Scientist: The target is molybdopterin adenylyltransferase from the Terrabacteria group: MELKISIVTCSDTRDLAQDEAGAALEELIEAQGWTVSSHVVVRDDVSEIGDAIVEAADECHANVVLTCGGTGLSMRDVTPEATRSVCDRDVPGIAEAIRAYSMTKTRRAMLSRAICMQRGHTLVVNFPGSTKAARESWEAIADQLEHAAQMTAGGGHTN

The starting binder is: MNKKETKKLAERLARRIKRRKEARGSKEDLKPKIKLSKKSVAYYYKVGHVRYALFYNPKEDKKQ

Predicted structure:
């Protein structure tokens, strides 16, 4: 199955040309033979992030939306809240796997507030904002994305 | 999506973003600007501080 993946970078300071983490994710997606459907940069604002997730899922028809940034403890870090505001069902195991893998690289991973949820047939996964951490998050879960998309698309129940 | 479908989507999303920002009282310059990249298969657009790239599949043009 060829996945369509959208990237939503959440940053008050970077624009699209400065989004190294998002560019790294584009490279990783293309290396799997999958498609980047859209890549957007929005401010660290609940409504902007939520709208971007909705547009990626509903208008760009992404199988997966990767958010990038806004998962820490700062007052400006609101990506998990924005994700909850526009998604239906928790998928806690994916976020747990990302944190577990990241803990093998840095103990700072325990401070992540990242989540994963479903919006309809779209999986929304919060990634950290640094290029290194985003690559590591991809390493942790990329091999599960195709199966997850198959489970949501066809109602097929395979493990 | 093919190139034409992707352009139409870019235009529609740019208008939608503009309308939402106006409704929320934005003071930004919200005039949409849409540009076709000559070096990649993407439409880039901006509305205020929002920056998007929408990618199209050239193989889809051959199916049309």
């Amino acid at each position: 199955m060829e996945l369509k993946i959208s990237i939503v970078t959440c940053s008050d300071t970077r624009d699209l040309a400065q989004d190294e983490a998002g560019a790294a994710l584009e490279e990783l997606i293309e290396a799997q033979g999958w498609t980047v459907s859209s890549h957007v940069v929005v401010r660290d604002d609940v409504s902007e992030i939520g709208d971007a997730i909705v547009e990626a899922a509903d208008e760009c028809h992404a199988n997966v939306v990767l958010t990038c940034g806004g998962t820490g403890l700062s007052m400006r870090d609101v990506t998990p809240e924005a994700t909850r505001s526009v998604c239906d069902r928790d998928v806690p195991g994916i976020a747990e796997a990302i944190r577990a893998y990241s803990m093998t690289k840095t103990r700072r991973a325990m401070l992540s507030r990242a989540i994963c949820m479903q919006r309809g047939h779209t999986l929304v996964v919060n990634f950290p904002g640094s290029t290194k951490a985003a690559r590591e998050s991809w390493e942790a879960i990329a091999d599960q994305l195709e199966h997850a998309a198959q489970m949501t698309a066809g109602g097929g129940h395979t493990n | 999506m093919n190139k034409k479908e992707t352009k139409k989507l870019a235009e529609r999303l740019a208008r939608r973003i503009k309308r939402r920002k106006e409704a929320r009282g934005s003071k930004e310059d919200l005039k949409p600007k849409i540009k076709l990249s000559k070096k990649s298969v993407a439409y880039y657009y901006k509305v205020g501080h929002v920056r998007y790239a929408l990618f199209y599949n050239p193989k889809e043009d051959k199916k049309q």

All structures and binding outcomes here are computed predictions, not laboratory measurements.

In the binder's third strand, Arg51 touches target Leu16 and pairs backbones with Val41, Tyr52 contacts target Val40 and hydrogen-bonds to Glu55, and Ala53 pairs backbones with target His39. How would Arg51His+Tyr52Ala+Ala53Pro change the interaction?

Colleague: It is predicted to weaken it, leaving no reliable docking. Proline lacks the amide hydrogen used in strand pairing, so it is a suspect, but any of these edits could contribute. The starting binder remains our template.

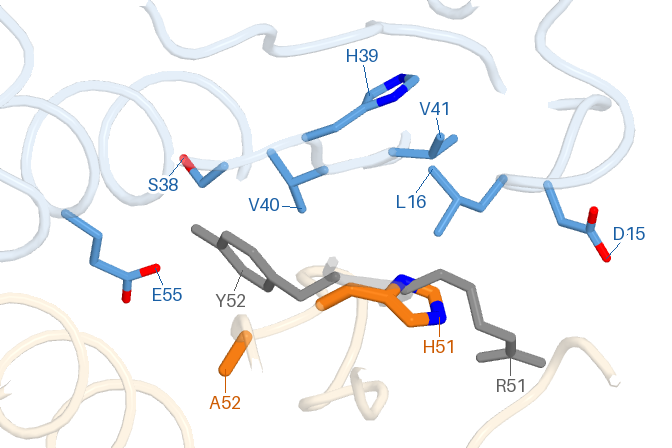
Arg51His and Tyr52Ala overlaid on the template's pose near target Leu16, Val40, Val41 and Glu55, with old side chains gray, new ones orange and target residues blue. These views use one predicted model apiece and draw its polar contacts as dashes; a bond that most other predictions lack is treated as absent in the text.

Scientist: Would Tyr52Leu alone, at that contact with target Val40 and Glu55, be a step backward?

Colleague: No, the prediction is more like standing still. Leucine keeps the Val40 contact without the hydrogen bond, suggesting that nonpolar contact matters more here. The template keeps tyrosine.

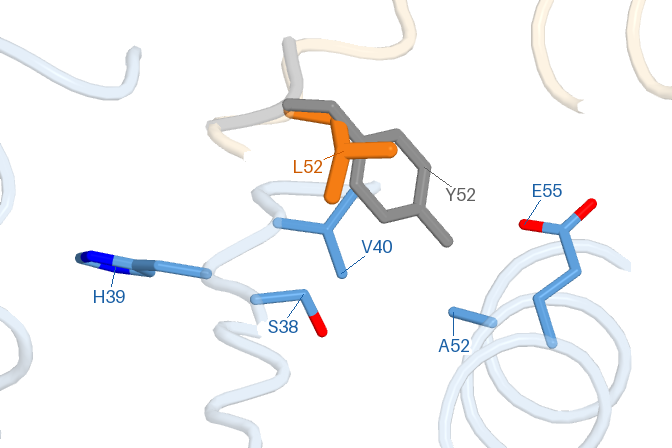
Tyr52Leu beside target Val40 and Glu55.

Scientist: Leu9, in the binder's first helix, rests against target Glu59, and Arg51 against target Leu16. Should I expect Leu9Ile+Arg51Lys to leave binding intact, or change it?

Colleague: Change it, for the worse, in the model. The binder finds no convincing placement, although both edits look conservative. Their effects can't be separated.

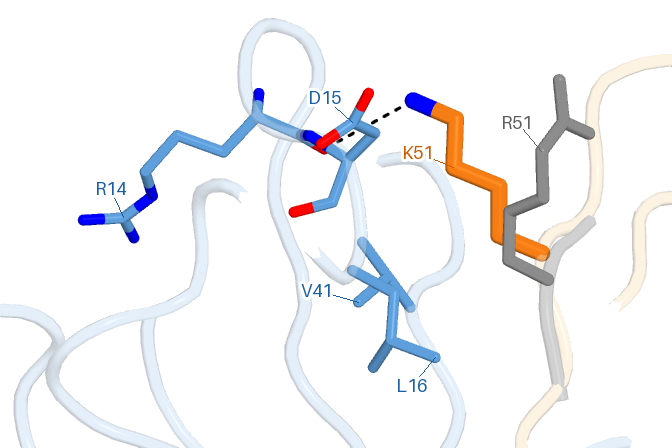
Arg51Lys near target Asp15, Leu16 and Val41.

Scientist: Back to the binder's Tyr52, against target Val40 and Glu55. True or false: Tyr52Gln would cost some binding.

Colleague: True, predicted binding drops, and the docking becomes uncertain. Glutamine can form hydrogen bonds, but it probably covers the greasy Val40 side chain less well than tyrosine or leucine.

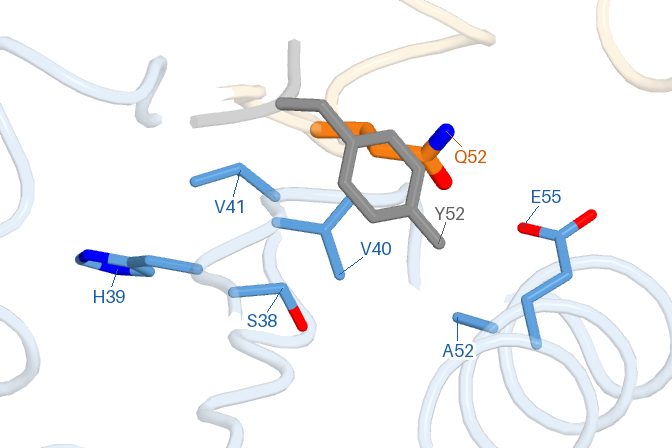
Tyr52Gln overlaid on the template's pose near target Val40 and Glu55.

Scientist: If you tried Leu9Lys, where the binder's leucine lies against target Glu59, what would you anticipate?

Colleague: A predicted decline, without a dependable pose. Lysine beside glutamate sounds attractive, but leucine's shape and nonpolar surface may be worth more than an added charge.

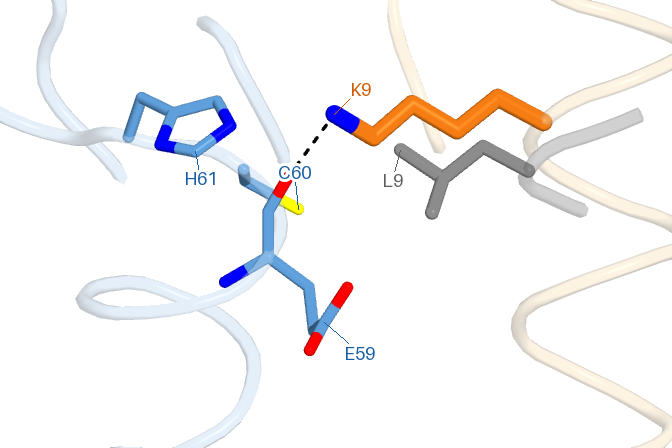
Leu9Lys near target Glu59 and Cys60.

Scientist: Binder Val50 only grazes target Val40, Val41 and Val42, while Arg51 and Ala53 pair with the target's strand, Arg51 also touching Leu16. How would Val50Ile+Arg51Glu+Ala53Gln change the interaction?

Colleague: It is predicted to strengthen it, and this design becomes the template. Ile50 settles against target Val42 and Glu48, and Gln53 reaches target Leu16. Glu51 touches Leu16 and hydrogen-bonds to its backbone, despite the like charge of target Asp15 nearby. The strand pairing survives, so the added contacts plausibly reinforce it, though no single edit can take the credit.

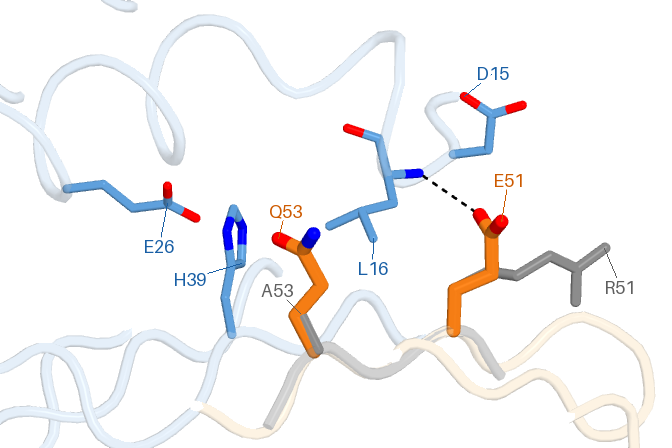
Arg51Glu and Ala53Gln near target Asp15, Leu16 and His39.

Scientist: Leu9 still lies against target Glu59. Would Leu9Lys be a step backward on this template?

Colleague: Yes, modelled binding worsens. Lys9 hydrogen-bonds to the backbone of Glu59 without forming a salt bridge, and binder Arg16 gains close contact with Glu59. Apparently that doesn't make up for the leucine.

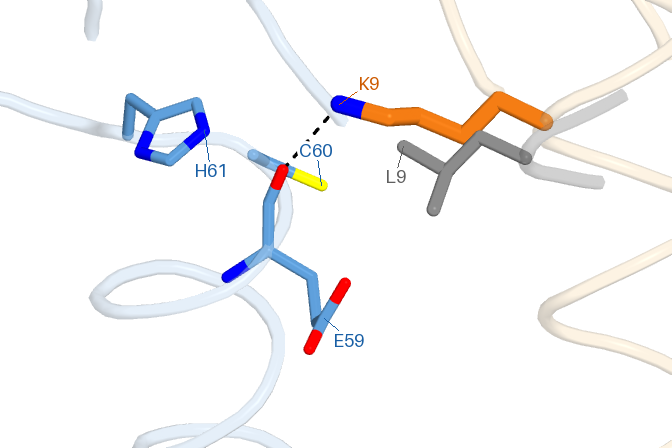
Leu9Lys beside target Glu59 and Cys60.

Scientist: Binder Glu51 hydrogen-bonds to the backbone of target Leu16 but sits near Asp15. Should I expect Glu51Leu to leave binding intact, or change it?

Colleague: Change it, much for the worse, with no trustworthy pose predicted. Leucine removes the like charge, but its side chain cannot hydrogen-bond. I infer that this template gains more from that bond than it loses to repulsion.

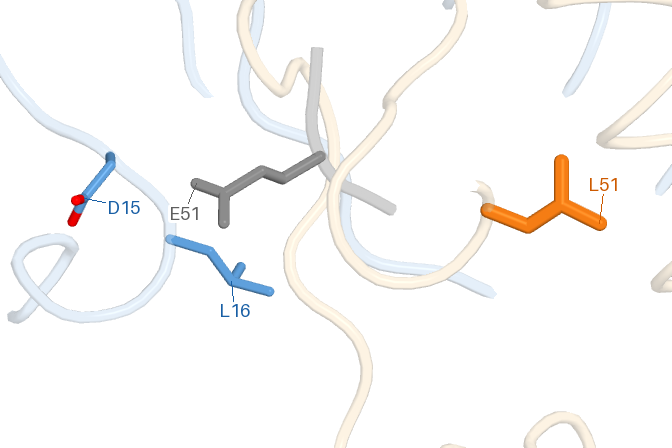
Glu51Leu overlaid on the template's pose near target Asp15 and Leu16.

Scientist: Binder Leu54 brushes target Ser37, Ser38 and Cys60. Phe55 lies over target Val36, Ser37 and Ser38, pairing backbones with Ser37. True or false: Leu54Gln+Phe55Val would cost some binding.

Colleague: True, the predicted loss is large, and no clear docking remains. Valine offers much less surface than the ring, which may loosen this end of the strand, but the polar Gln54 could also be responsible.

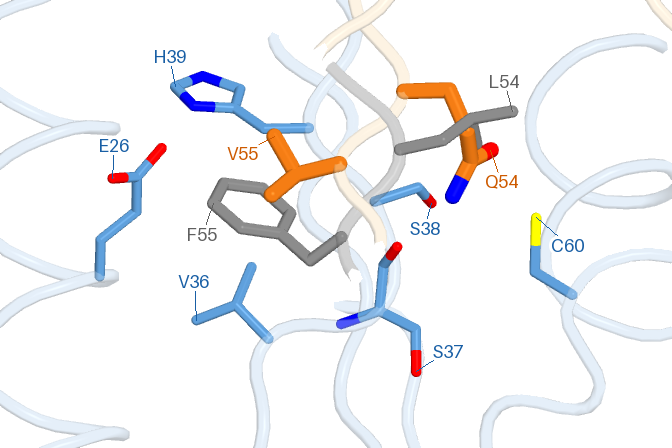
Phe55Val and Leu54Gln overlaid on the template's pose near target Val36, Ser37, Ser38 and Cys60.

Scientist: Binder Leu13 touches target Glu55 and Glu59, and Glu51 holds the backbone of target Leu16. What would you anticipate from Leu13Trp+Glu51Leu?

Colleague: A steep predicted decline, with the placement unresolved. Glu51Leu does that alone, so we learn little about tryptophan, except that it offers no rescue.

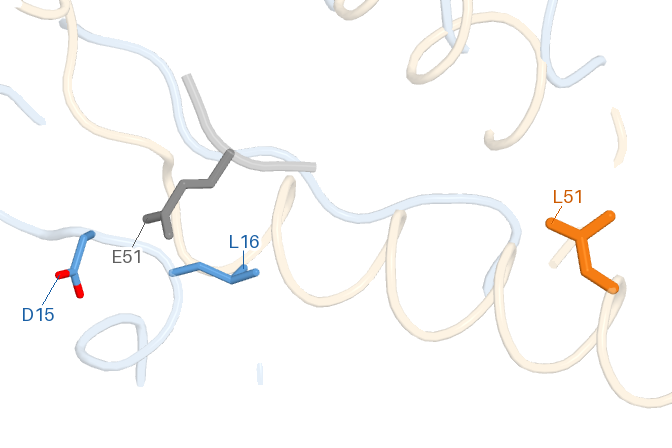
Glu51Leu overlaid on the template's pose beside target Asp15 and Leu16.

Scientist: Lys39, in a binder loop, forms a salt bridge with target Glu26, while Leu9 meets target Glu59. How would Leu9Phe+Lys39Ser change the interaction?

Colleague: It is expected to weaken it. Phe9 touches Glu59 and Cys60, but Ser39 makes no lasting contact. Binder Arg12 and Leu13 also lose their hold on Glu59, and His49 its close fit against target Glu48. The ring may displace the helix, or the missing salt bridge may loosen the binder.

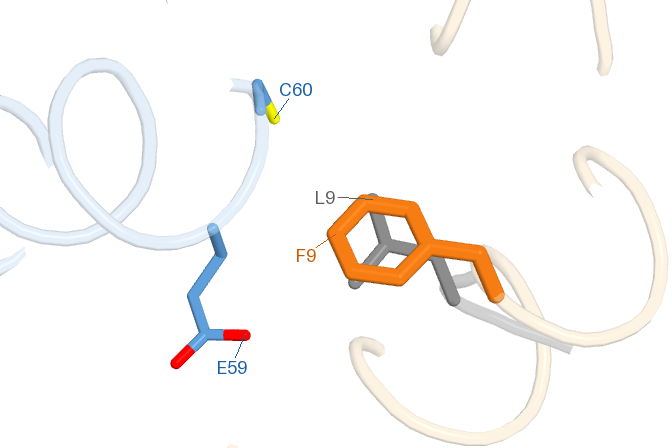
Leu9Phe beside target Glu59 and Cys60.

Scientist: His49, in a binder loop, touches and hydrogen-bonds to target Arg43 and Glu48. Leu54 skims target Ser37, Ser38 and Cys60. Would His49Lys+Leu54Ile be a step backward?

Colleague: Yes, predicted binding worsens greatly. Lys49 loses the hydrogen bonds and puts positive charge against Arg43, while Ile54 remains marginal at the interface. Histidine, often neutral, probably suits this mixed-charge site better, though the edit isn't isolated.

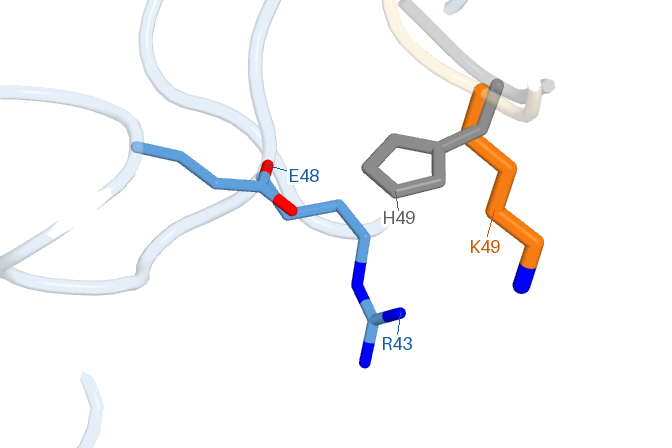
His49Lys near target Arg43 and Glu48.

Scientist: Binder Arg16 forms a salt bridge with target Glu59, and Glu51 bonds to the backbone of target Leu16. Should I expect Arg16Lys+Glu51His to leave binding intact, or change it?

Colleague: Change it, for the worse, according to the prediction. Lys16 keeps the salt bridge. His51 keeps the strand pairing and touches target Asp15, but loses both the contact and the hydrogen bond with Leu16, which seems the likelier cause.

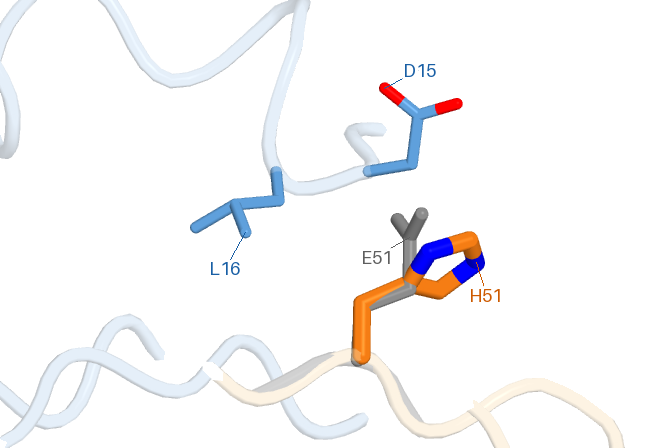
Glu51His beside target Asp15 and Leu16.

Scientist: Take the same Arg16, bridging to target Glu59, with binder Lys21, which now just brushes target Glu48. True or false: Arg16Lys+Lys21Leu would cost some binding.

Colleague: False; it gains predicted binding and becomes the template. Lys16 preserves the bridge, and Leu21 still hardly reaches Glu48, so the edited residues' contacts don't explain the gain. A new salt bridge between binder Glu28 and target Arg43 may contribute. This also points toward His51 as the previous design's problem.

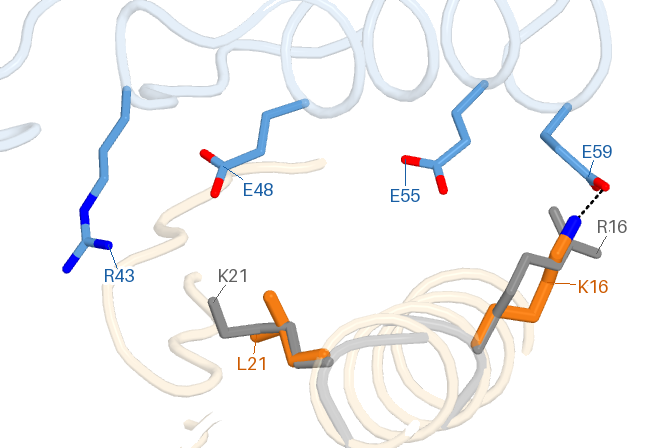
Arg16Lys and Lys21Leu near target Glu48 and Glu59.

Scientist: Neither Ser40, in a binder loop, nor Tyr45, in its second strand, has a steady target contact. What would you anticipate from Ser40Arg+Tyr45Val?

Colleague: A predicted improvement, and both edits enter the template. Arg40 forms salt bridges with Glu26 and Glu30 on a target helix, while Val45 stays out of contact. Arginine's reach and charge offer the likeliest explanation, although valine could help indirectly by favoring the strand.

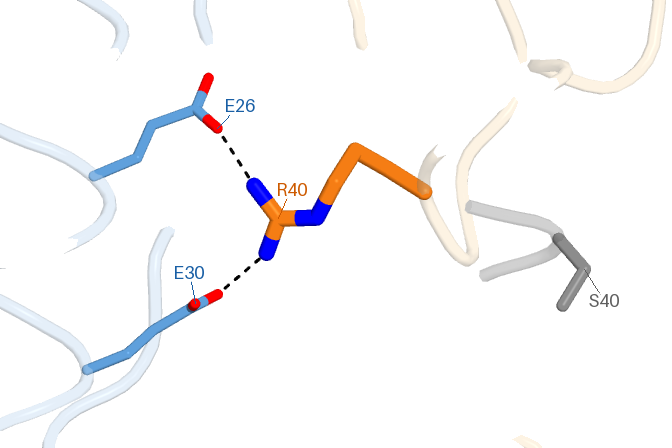
Ser40Arg near target Glu26 and Glu30, with the earlier binder overlaid on the new pose.

Scientist: Binder Tyr52 still touches target Val40 and hydrogen-bonds to Glu55. How would Tyr52Leu change the interaction now?

Colleague: It is predicted to strengthen it, so Leu52 joins the template. As before, leucine keeps Val40 and gives up the hydrogen bond. The contacts don't show why a formerly neutral edit now helps. Its value evidently depends on the rest of the binder.

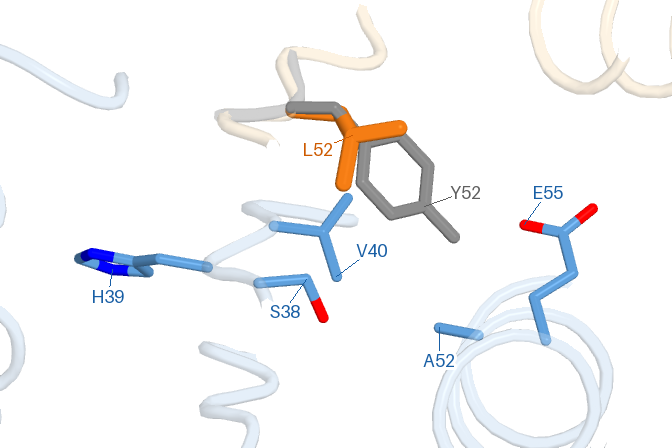
Tyr52Leu near target Val40 and Glu55.

Scientist: Binder Arg12 bridges to target Glu59, Glu51 bonds to target Leu16, and Leu52 covers target Val40. Would Arg12Tyr+Glu51Lys+Leu52Asn be a step backward?

Colleague: Yes, a large one in the model. Tyr12 touches Glu59 without a salt bridge, and Asn52 sets a polar group against Val40. Lys51 gains a salt bridge with target Asp15 but lacks the hydrogen bond to Leu16. Any of these could hurt, and pairing charges with Asp15 isn't enough to compensate.

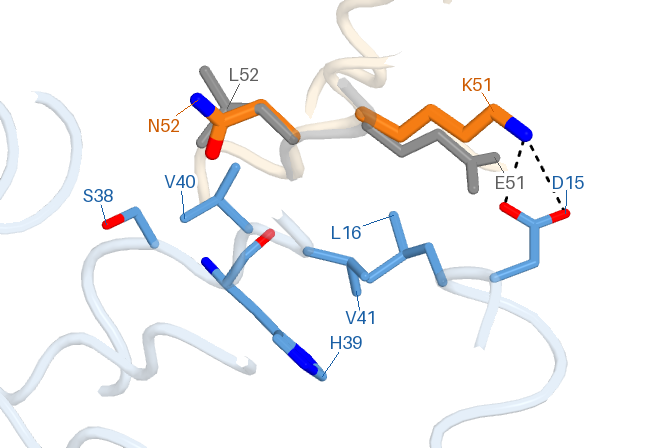
Glu51Lys and Leu52Asn near target Asp15, Leu16 and Val40.

Scientist: Arg24, in the binder's first helix, forms a salt bridge with target Asp51, while Leu52 meets target Val40. Should I expect Arg24Tyr+Leu52Phe to leave binding intact, or change it?

Colleague: Change it, for the worse, by prediction. Tyr24 touches target Ser47 and hydrogen-bonds to Asp51, and Phe52 keeps the Val40 contact. Trading a salt bridge for a neutral hydrogen bond may be the cost, though the ring at 52 could also fit less well than leucine.

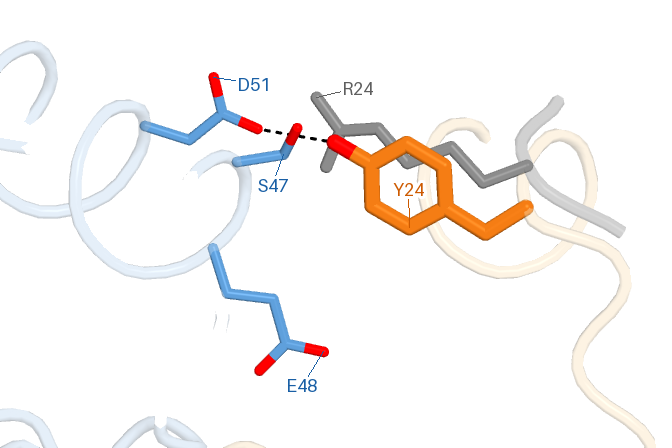
Arg24Tyr near target Ser47, Glu48 and Asp51.

Scientist: Which design is best overall?

Colleague: The template carrying Arg16Lys+Lys21Leu+Ser40Arg+Tyr45Val+Val50Ile+Arg51Glu+Tyr52Leu+Ala53Gln. It is predicted to bind far better than the starting binder, with a confidently modelled interface. Its sequence is: MNKKETKKLAERLARKIKRRLEARGSKEDLKPKIKLSKKRVAYYVKVGHIELQLFYNPKEDKKQ

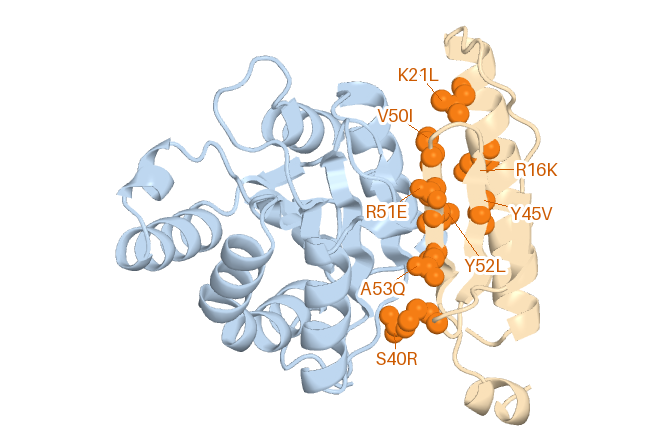
The final complex, with the target pale blue, the binder pale orange and side chains that differ from the start as orange spheres.

Scientist: So what does this target want from a binder?

Colleague: The predictions favor a strand whose backbone, at binder positions 51, 53 and 55, pairs with target Val41, His39 and Ser37. Along it they favor Glu51 hydrogen-bonding to the backbone of target Leu16, Gln53 and nearby Tyr44 against that same leucine, a nonpolar Leu52 over target Val40, and the ring of Phe55 across target Val36 to Ser38.

They also favor positive side chains facing the target's acidic helices: binder Arg12 and Lys16 at Glu59, Arg20 at Asp51 and Glu55, Arg24 at Asp51, and Arg40 at Glu26 and Glu30. Binder Leu9 and Leu13 supply close contact beside those bridges, and His49 suits the junction of target Arg43 and Glu48.

The clearest things to avoid, each predicted to hurt alone, are lysine at binder position 9, leucine at 51 and glutamine at 52. Proline in the pairing strand, a smaller residue at 55, lysine at 49 and removal of the helix's positive charges also look unfavorable, though that evidence comes only from combined edits.